# Interface edits in an antibody Fv directed at an MpsC domain protein

The target is the bacterial Na+-translocating membrane potential-generating system MpsC domain-containing protein.

Target sequence: MEKTRGQLEAQISDAVIRFEKEYMGRGPLETKTYILDDLVVVRLKGVLTRAECQLAESTDAYNGRDLIKRMRHALLEKGRPMLDAIIHDILGTRVKSLHTDLSTITGERIIIFSLESRPEALPE

Starting Fv, numbered sequentially along each chain: VH: QVQLQESGPGLVKPSETLSLTCTVSGFSLSDYFLHWVRQAPGKGLEWLGVIEYEGFTLYNTPFTSRLTISVDTSKNQFSLKLSSVTAADTAVYYCARGTLFYPDHWGQGTLVTVSS VL: EIVLTQSPDFQSVTPKEKVTITCRASQSVGIWLHWYQQKPDQSPKLLIKHISDLLSGIPSRFSGSGSGTDFTLTINSLEAEDAATYYCQQFDILTSTFGQGTKLEIK

Backbone model:
Amino acid sequence: MEKTRGQLEAQISDAVIRFEKEYMGRGPLETKTYILDDLVVVRLKGVLTRAECQLAESTDAYNGRDLIKRMRHALLEKGRPMLDAIIHDILGTRVKSLHTDLSTITGERIIIFSLESRPEALPE
Amino acid sequence: QVQLQESGPGLVKPSETLSLTCTVSGFSLSDYFLHWVRQAPGKGLEWLGVIEYEGFTLYNTPFTSRLTISVDTSKNQFSLKLSSVTAADTAVYYCARGTLFYPDHWGQGTLVTVSS
Amino acid sequence: EIVLTQSPDFQSVTPKEKVTITCRASQSVGIWLHWYQQKPDQSPKLLIKHISDLLSGIPSRFSGSGSGTDFTLTINSLEAEDAATYYCQQFDILTSTFGQGTKLEIK
Repeated sequence: MEKTRGQLEAQISDAVIRFEKEYMGRGPLETKTYILDDLVVVRLKGVLTRAECQLAESTDAYNGRDLIKRMRHALLEKGRPMLDAIIHDILGTRVKSLHTDLSTITGERIIIFSLESRPEALPE
Repeated sequence: QVQLQESGPGLVKPSETLSLTCTVSGFSLSDYFLHWVRQAPGKGLEWLGVIEYEGFTLYNTPFTSRLTISVDTSKNQFSLKLSSVTAADTAVYYCARGTLFYPDHWGQGTLVTVSS
Repeated sequence: EIVLTQSPDFQSVTPKEKVTITCRASQSVGIWLHWYQQKPDQSPKLLIKHISDLLSGIPSRFSGSGSGTDFTLTINSLEAEDAATYYCQQFDILTSTFGQGTKLEIK
């Protein structure tokens, strides 16, 4: 039986949660995935530790928020083959590009996968 | 047709380095992850690690200090080196291709015996 | 680290009968639980990926089911060629492990 859009979205969320826990060191509090034709948007809440939240709120000469963003970005880029593999395994379509940013104010990360084509696994 | 073939010495002395090469054909290395798995005589399967064509690598935890996996895309080959071997490293070694999550096509395997 | 425990370790079976092999994970593995068949002196062969997705060319008498930590491989009408060792396998994003194997022999 073919999987629904919601089932595919839930599988991607589960895999990204596992990636965040095992590779990034902290699982998110909430995760929501949207498959929009040839785009996959993953919204993750609660990805900062308490220490990182405190650093982001402190005043200092080095801009704690920028340091957290650069460090988190570098780690995610190193693990990018795992994220690309998750999408390919679940949707059967390769990732063309990945776009992401982290809000140090809310502790939210958004990941957008741009796919090479609309997944054939996607119903409608 | 997908083919993977392991090659290397069948006998390695204790404390030396075990070195194997997997030669592949019938698929593009850029499309797949490449796994090494071993099986001691009479025992089960043990995953060693995985590599993809740009060099991203994961190793099974007990092997992180001794294992190196590498790929040479110009030769359609990927390789395994396991240092400081003991009799416990005697096994049939398989190369395989697949996704990150599972190997789907396996080589025939090559027995490597660690013995004085 | 996720340990996969198969049951039974060994089973002597009669052709045409239904055979059930279980795999229990020490932690949830999502959909990333797969099954392999290994005949004597041969390489492992992928039978089922993602719990229940049969690979092309695998007979329909094979099926997989389960969720969370408890998984089952079923052979509905055993044939003599099914005498082999069966392994479950998982991936926890950083490492992969196999179950210890279940050997089926024909009576």

All structures and binding outcomes below are computed predictions, not measurements.

## Round 1: VH L100S

VH L100S is predicted to impair binding relative to the starting design, which remains the current lead. The CDR-H3 leucine rests against target M82 and A85, whereas the serine variant adopts another pose, with the new residue only grazing target L55 and L67. A small polar side chain probably cannot cover the original nonpolar patch.

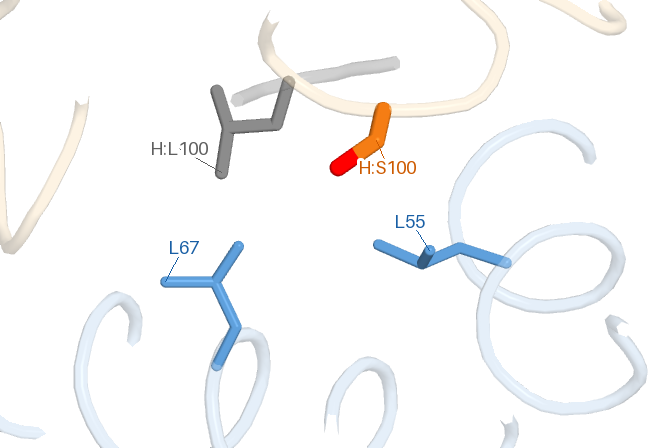
VH L100S near target L55 and L67, with the old binder laid onto the new pose, the old side chain gray, the new one orange and target residues blue. Throughout, dashed lines are the polar contacts of just the one model drawn; the text goes by what most predictions agree on, which may be fewer bonds.

## Round 2: VL H50R

The calculation strongly disfavors VL H50R. In CDR-L2, the histidine lies against target D89 and hydrogen-bonds to it; with arginine, the Fv cannot be placed reliably. Although arginine could pair with aspartate in principle, its length may be ill suited to a site that accommodates a compact ring.

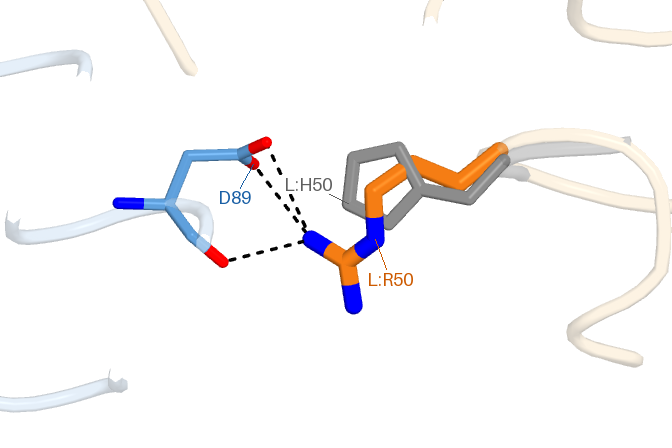
VL H50R with target D89.

## Round 3: VH F101K

With VH F101K, predicted affinity decreases sharply. This CDR-H3 phenylalanine lies across A85, I86 and D89 on a target helix, and the lysine variant yields no dependable pose. Any attraction to D89 apparently fails to compensate for the loss of the broad nonpolar ring.

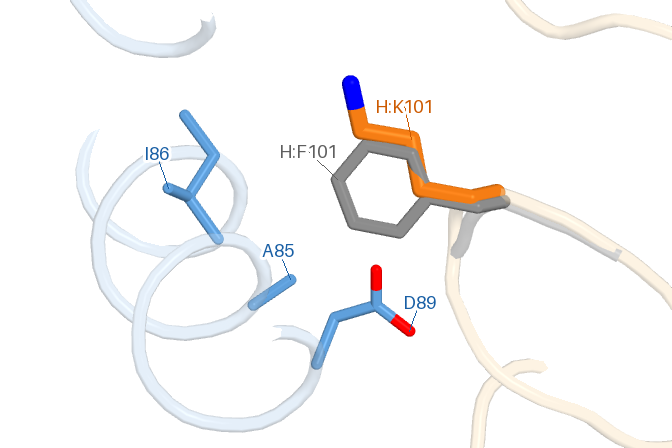
VH F101K laid onto the earlier design's pose, with target A85, I86 and D89.

## Round 4: VH L100H

VH L100H comes out far behind in the prediction. The leucine's contacts with target M82 and A85 give way to a complex too uncertain to interpret. Taken with the serine result, this suggests that the position needs nonpolar character as well as volume.

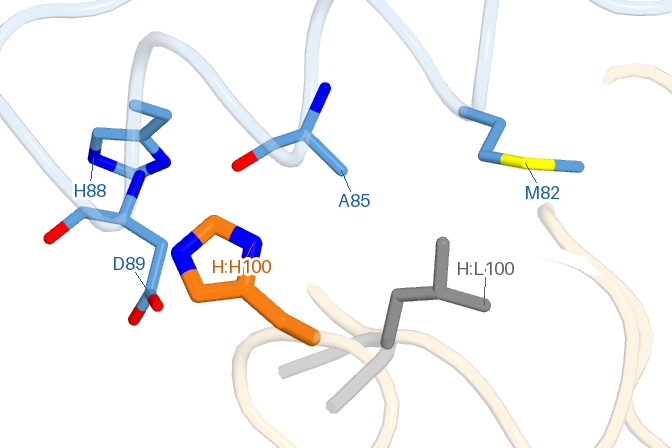
VH L100H with target M82, A85, H88 and D89.

## Round 5: VL D92N

VL D92N is predicted to improve binding and is carried forward in the current lead. Both aspartate and asparagine at this CDR-L3 position make only marginal contact with target E22, so direct contacts do not explain the gain. A plausible cause is electrostatic: the amide keeps roughly the same shape while removing a negative charge near the glutamate.

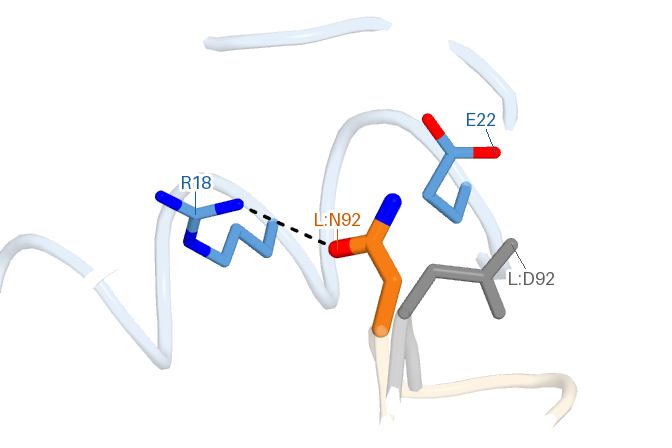
VL D92N with target R18 and E22.

## Round 6: VH F33V

Against the current lead, VH F33V is computed to be unfavorable. The CDR-H1 phenylalanine sits against target A85, but the valine variant docks differently, its new side chain just brushing target A51. Valine may be too short to maintain the contact that supports the original orientation.

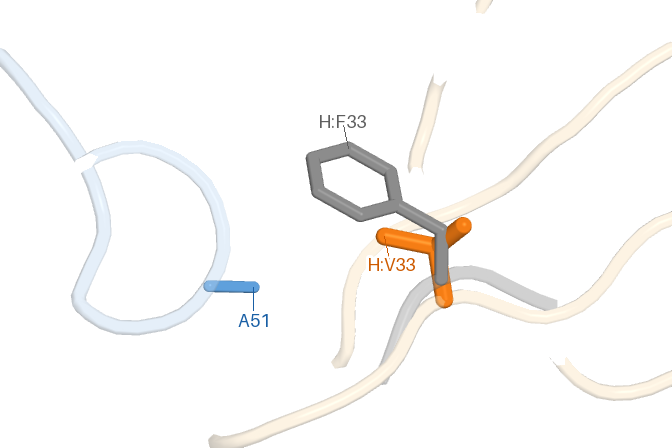
VH F33V near target A51, with the old binder laid onto the new pose.

## Round 7: VH F101G

Predicted affinity decreases with VH F101G. The contacts with target A85, I86 and D89 disappear, and in the altered pose glycine scarcely reaches target L67. This fits an anchoring role for the ring, although the contacts do not explain why glycine costs less than lysine.

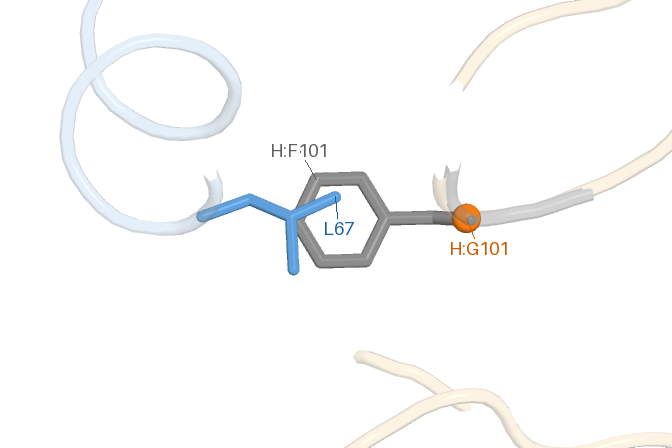
VH F101G near target L67, with the old binder laid onto the new pose.

## Round 8: VH L58F

VH L58F is disfavored by the calculation. The CDR-H2 leucine only skims target M82, while phenylalanine presses against both M82 and Y23. Meanwhile, VL I93 gains contact with target R18 and loses it with I86. The larger ring may therefore make its contacts at the expense of the fit nearby.

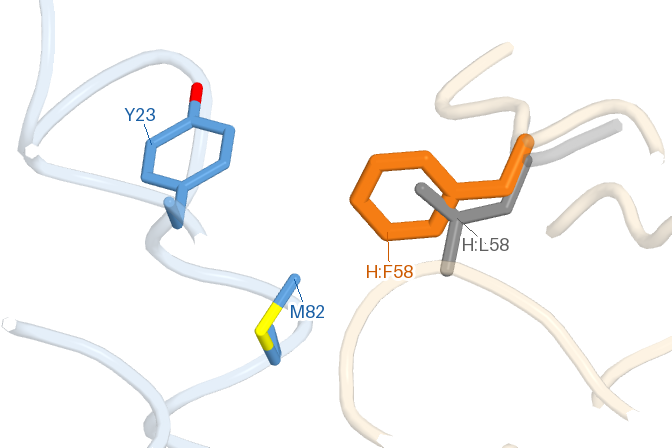
VH L58F with target Y23 and M82.

## Round 9: VL S28D

VL S28D leaves predicted affinity essentially unchanged and is not retained. This CDR-L1 position keeps its backbone hydrogen bond to target R18, while the serine's other hydrogen bond to that residue is replaced by a salt bridge. VL I93 also gains contact with R18. The cost of desolvating aspartate may offset the benefit of the charge pair.

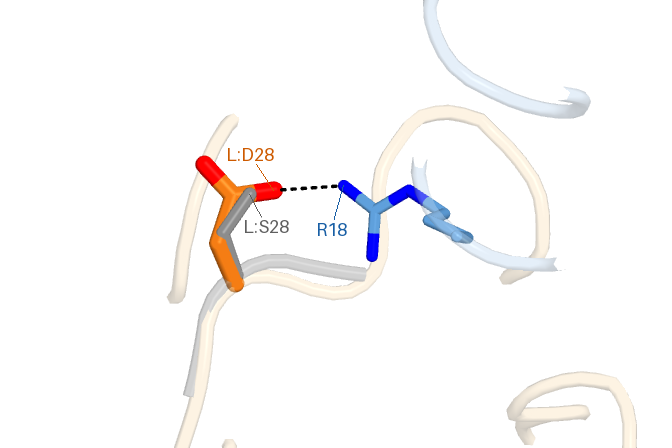
VL S28D with target R18.

## Round 10: VH F101H

VH F101H is predicted to impair binding severely. The Fv changes pose, and histidine lies against target L67 instead of A85, I86 and D89. Aromaticity alone seems insufficient, presumably because the smaller, more polar imidazole is a poor partner for alanine and isoleucine.

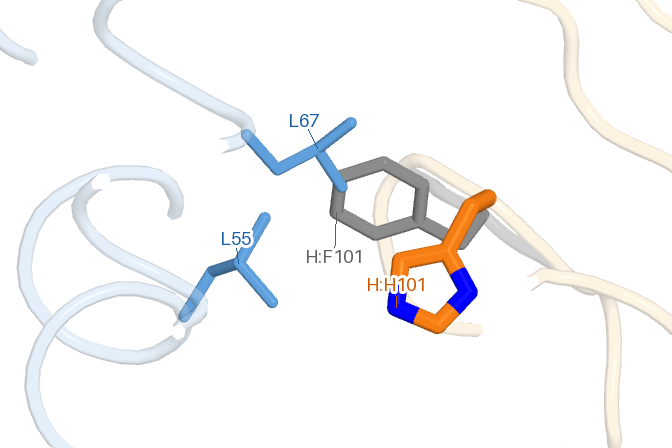
VH F101H near target L55 and L67, with the old binder laid onto the new pose.

## Round 11: VH F101K

VH F101K, now made in the presence of VL D92N, is again computed to be highly unfavorable. Without the ring on target A85, I86 and D89, no reliable pose emerges. The VL edit evidently does not make lysine tolerable here.

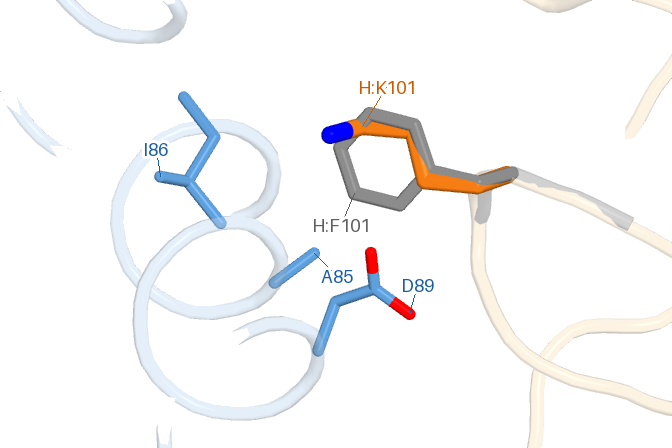
VH F101K superposed on the earlier design's pose, beside target A85, I86 and D89.

## Round 12: VL G30R

The prediction places VL G30R behind the current lead. The CDR-L1 glycine has little contact with target D14 and R18. Arginine lies against D14 and forms a salt bridge with it, but also brings positive charge close to R18. VL S28 loses a hydrogen bond to R18, although VL I93 gains contact there. Repulsion and the lost bond probably outweigh the additions.

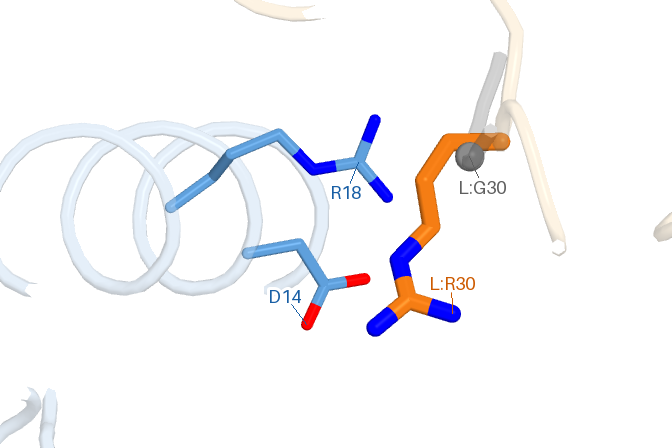
VL G30R with target D14 and R18.

## Round 13: VL N92Y

VL N92Y comes out about level in the prediction, so asparagine stays. In place of a glancing contact with target E22, tyrosine leans on R18; VL I93 also gains target R18, and VL L94 gains target M82. That two such different neutral residues fare alike supports the inference that removing the charge is what matters at this position.

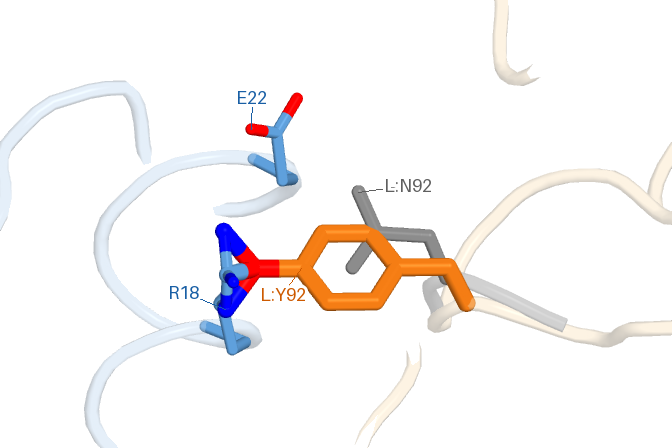
VL N92Y with target R18 and E22.

## Round 14: VH F56Y

The calculation disfavors VH F56Y. The CDR-H2 phenylalanine covers target P81 and M82, of which tyrosine keeps only P81. In addition, VL I93 exchanges target I86 for R18, and VL L94 loses target Y23. Accommodating the hydroxyl may draw the ring off the methionine and loosen the neighboring packing.

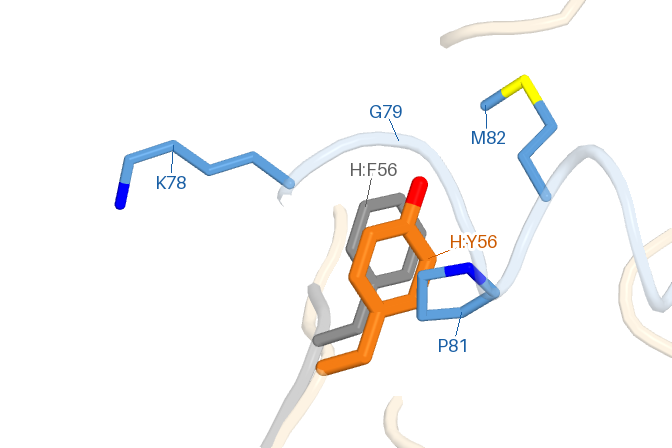
VH F56Y with target K78, G79, P81 and M82.

## Round 15: VH F101L

Predicted affinity decreases steeply with VH F101L. Whereas phenylalanine spans target A85, I86 and D89, leucine gives no trustworthy placement of the Fv. Hydrophobicity alone thus appears inadequate, and the site probably depends on the size and flatness of the phenyl ring too.

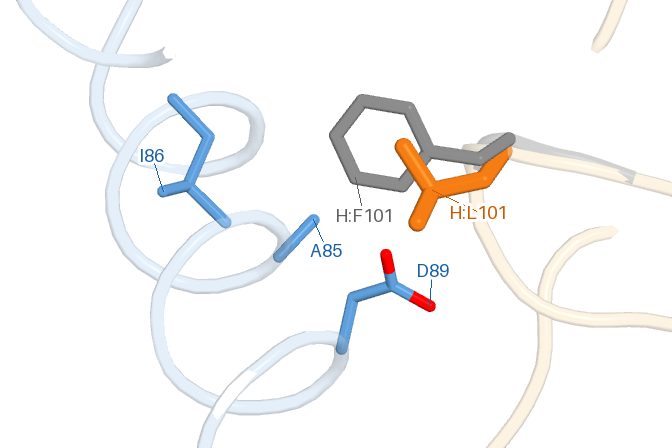
VH F101L laid onto the earlier design's pose, with target A85, I86 and D89.

## Round 16: VL L94I

VL L94I is favored by the calculation and joins VL D92N in the current lead. Both isomers contact target E22 and Y23 from CDR-L3, so the differences lie elsewhere: VL W32 and VL I93 gain contact with target R18, and VL I93 leaves E22. Branching closer to the backbone may seat the loop better. The contact between VL I93 and R18 is not a sufficient explanation, since it also appears in neutral and disfavored variants.

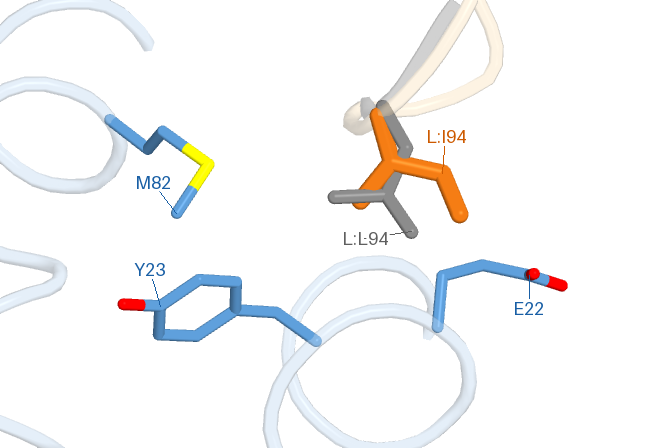
VL L94I with target E22, Y23 and M82.

## The design carrying VL D92N + VL L94I

The best design overall carries VL D92N + VL L94I with VH unchanged. It comes out far ahead of the starting design in the prediction, and its interface is modeled with confidence.

Final sequence: VH: QVQLQESGPGLVKPSETLSLTCTVSGFSLSDYFLHWVRQAPGKGLEWLGVIEYEGFTLYNTPFTSRLTISVDTSKNQFSLKLSSVTAADTAVYYCARGTLFYPDHWGQGTLVTVSS VL: EIVLTQSPDFQSVTPKEKVTITCRASQSVGIWLHWYQQKPDQSPKLLIKHISDLLSGIPSRFSGSGSGTDFTLTINSLEAEDAATYYCQQFNIITSTFGQGTKLEIK

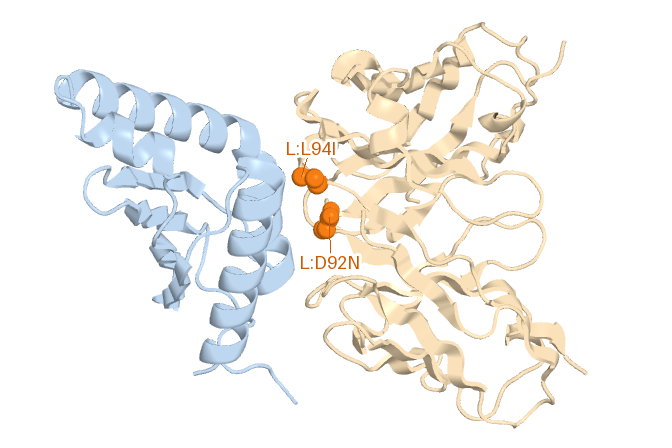
The whole final complex, with the target pale blue, the binder pale orange and the side chains changed by VL D92N + VL L94I as orange spheres.

The predictions favor a binder that covers the helical stretch at target P81, M82, A85 and I86 with well-fitted nonpolar side chains. VH supplies phenylalanines at 33, 56 and 101 and leucines at 58 and 100, and every replacement tried at these positions lowers predicted affinity. VL I93 extends this surface over target R18, F19 and I86, while at VL 94 the calculation prefers isoleucine to leucine against target E22 and Y23.

Polar contacts border this core. VL H50 and VL W32 hydrogen-bond to target D89, VH D31 forms a salt bridge with target R94, and VL I31 adds packing against target Q11, although of these only VL H50 is tested by an edit. Serine and aspartate serve about equally at VL 28 opposite target R18. At VL 92, near target E22, the predictions favor a neutral side chain.

The calculations argue against shrinking the VH anchors or making them more polar, enlarging VH L58 to phenylalanine, and placing arginine at VL 30 or VL 50. Extra contacts or salt bridges do not in themselves raise predicted affinity. What the predictions favor is an intact nonpolar core, combined with conservative adjustments of charge and shape in CDR-L3.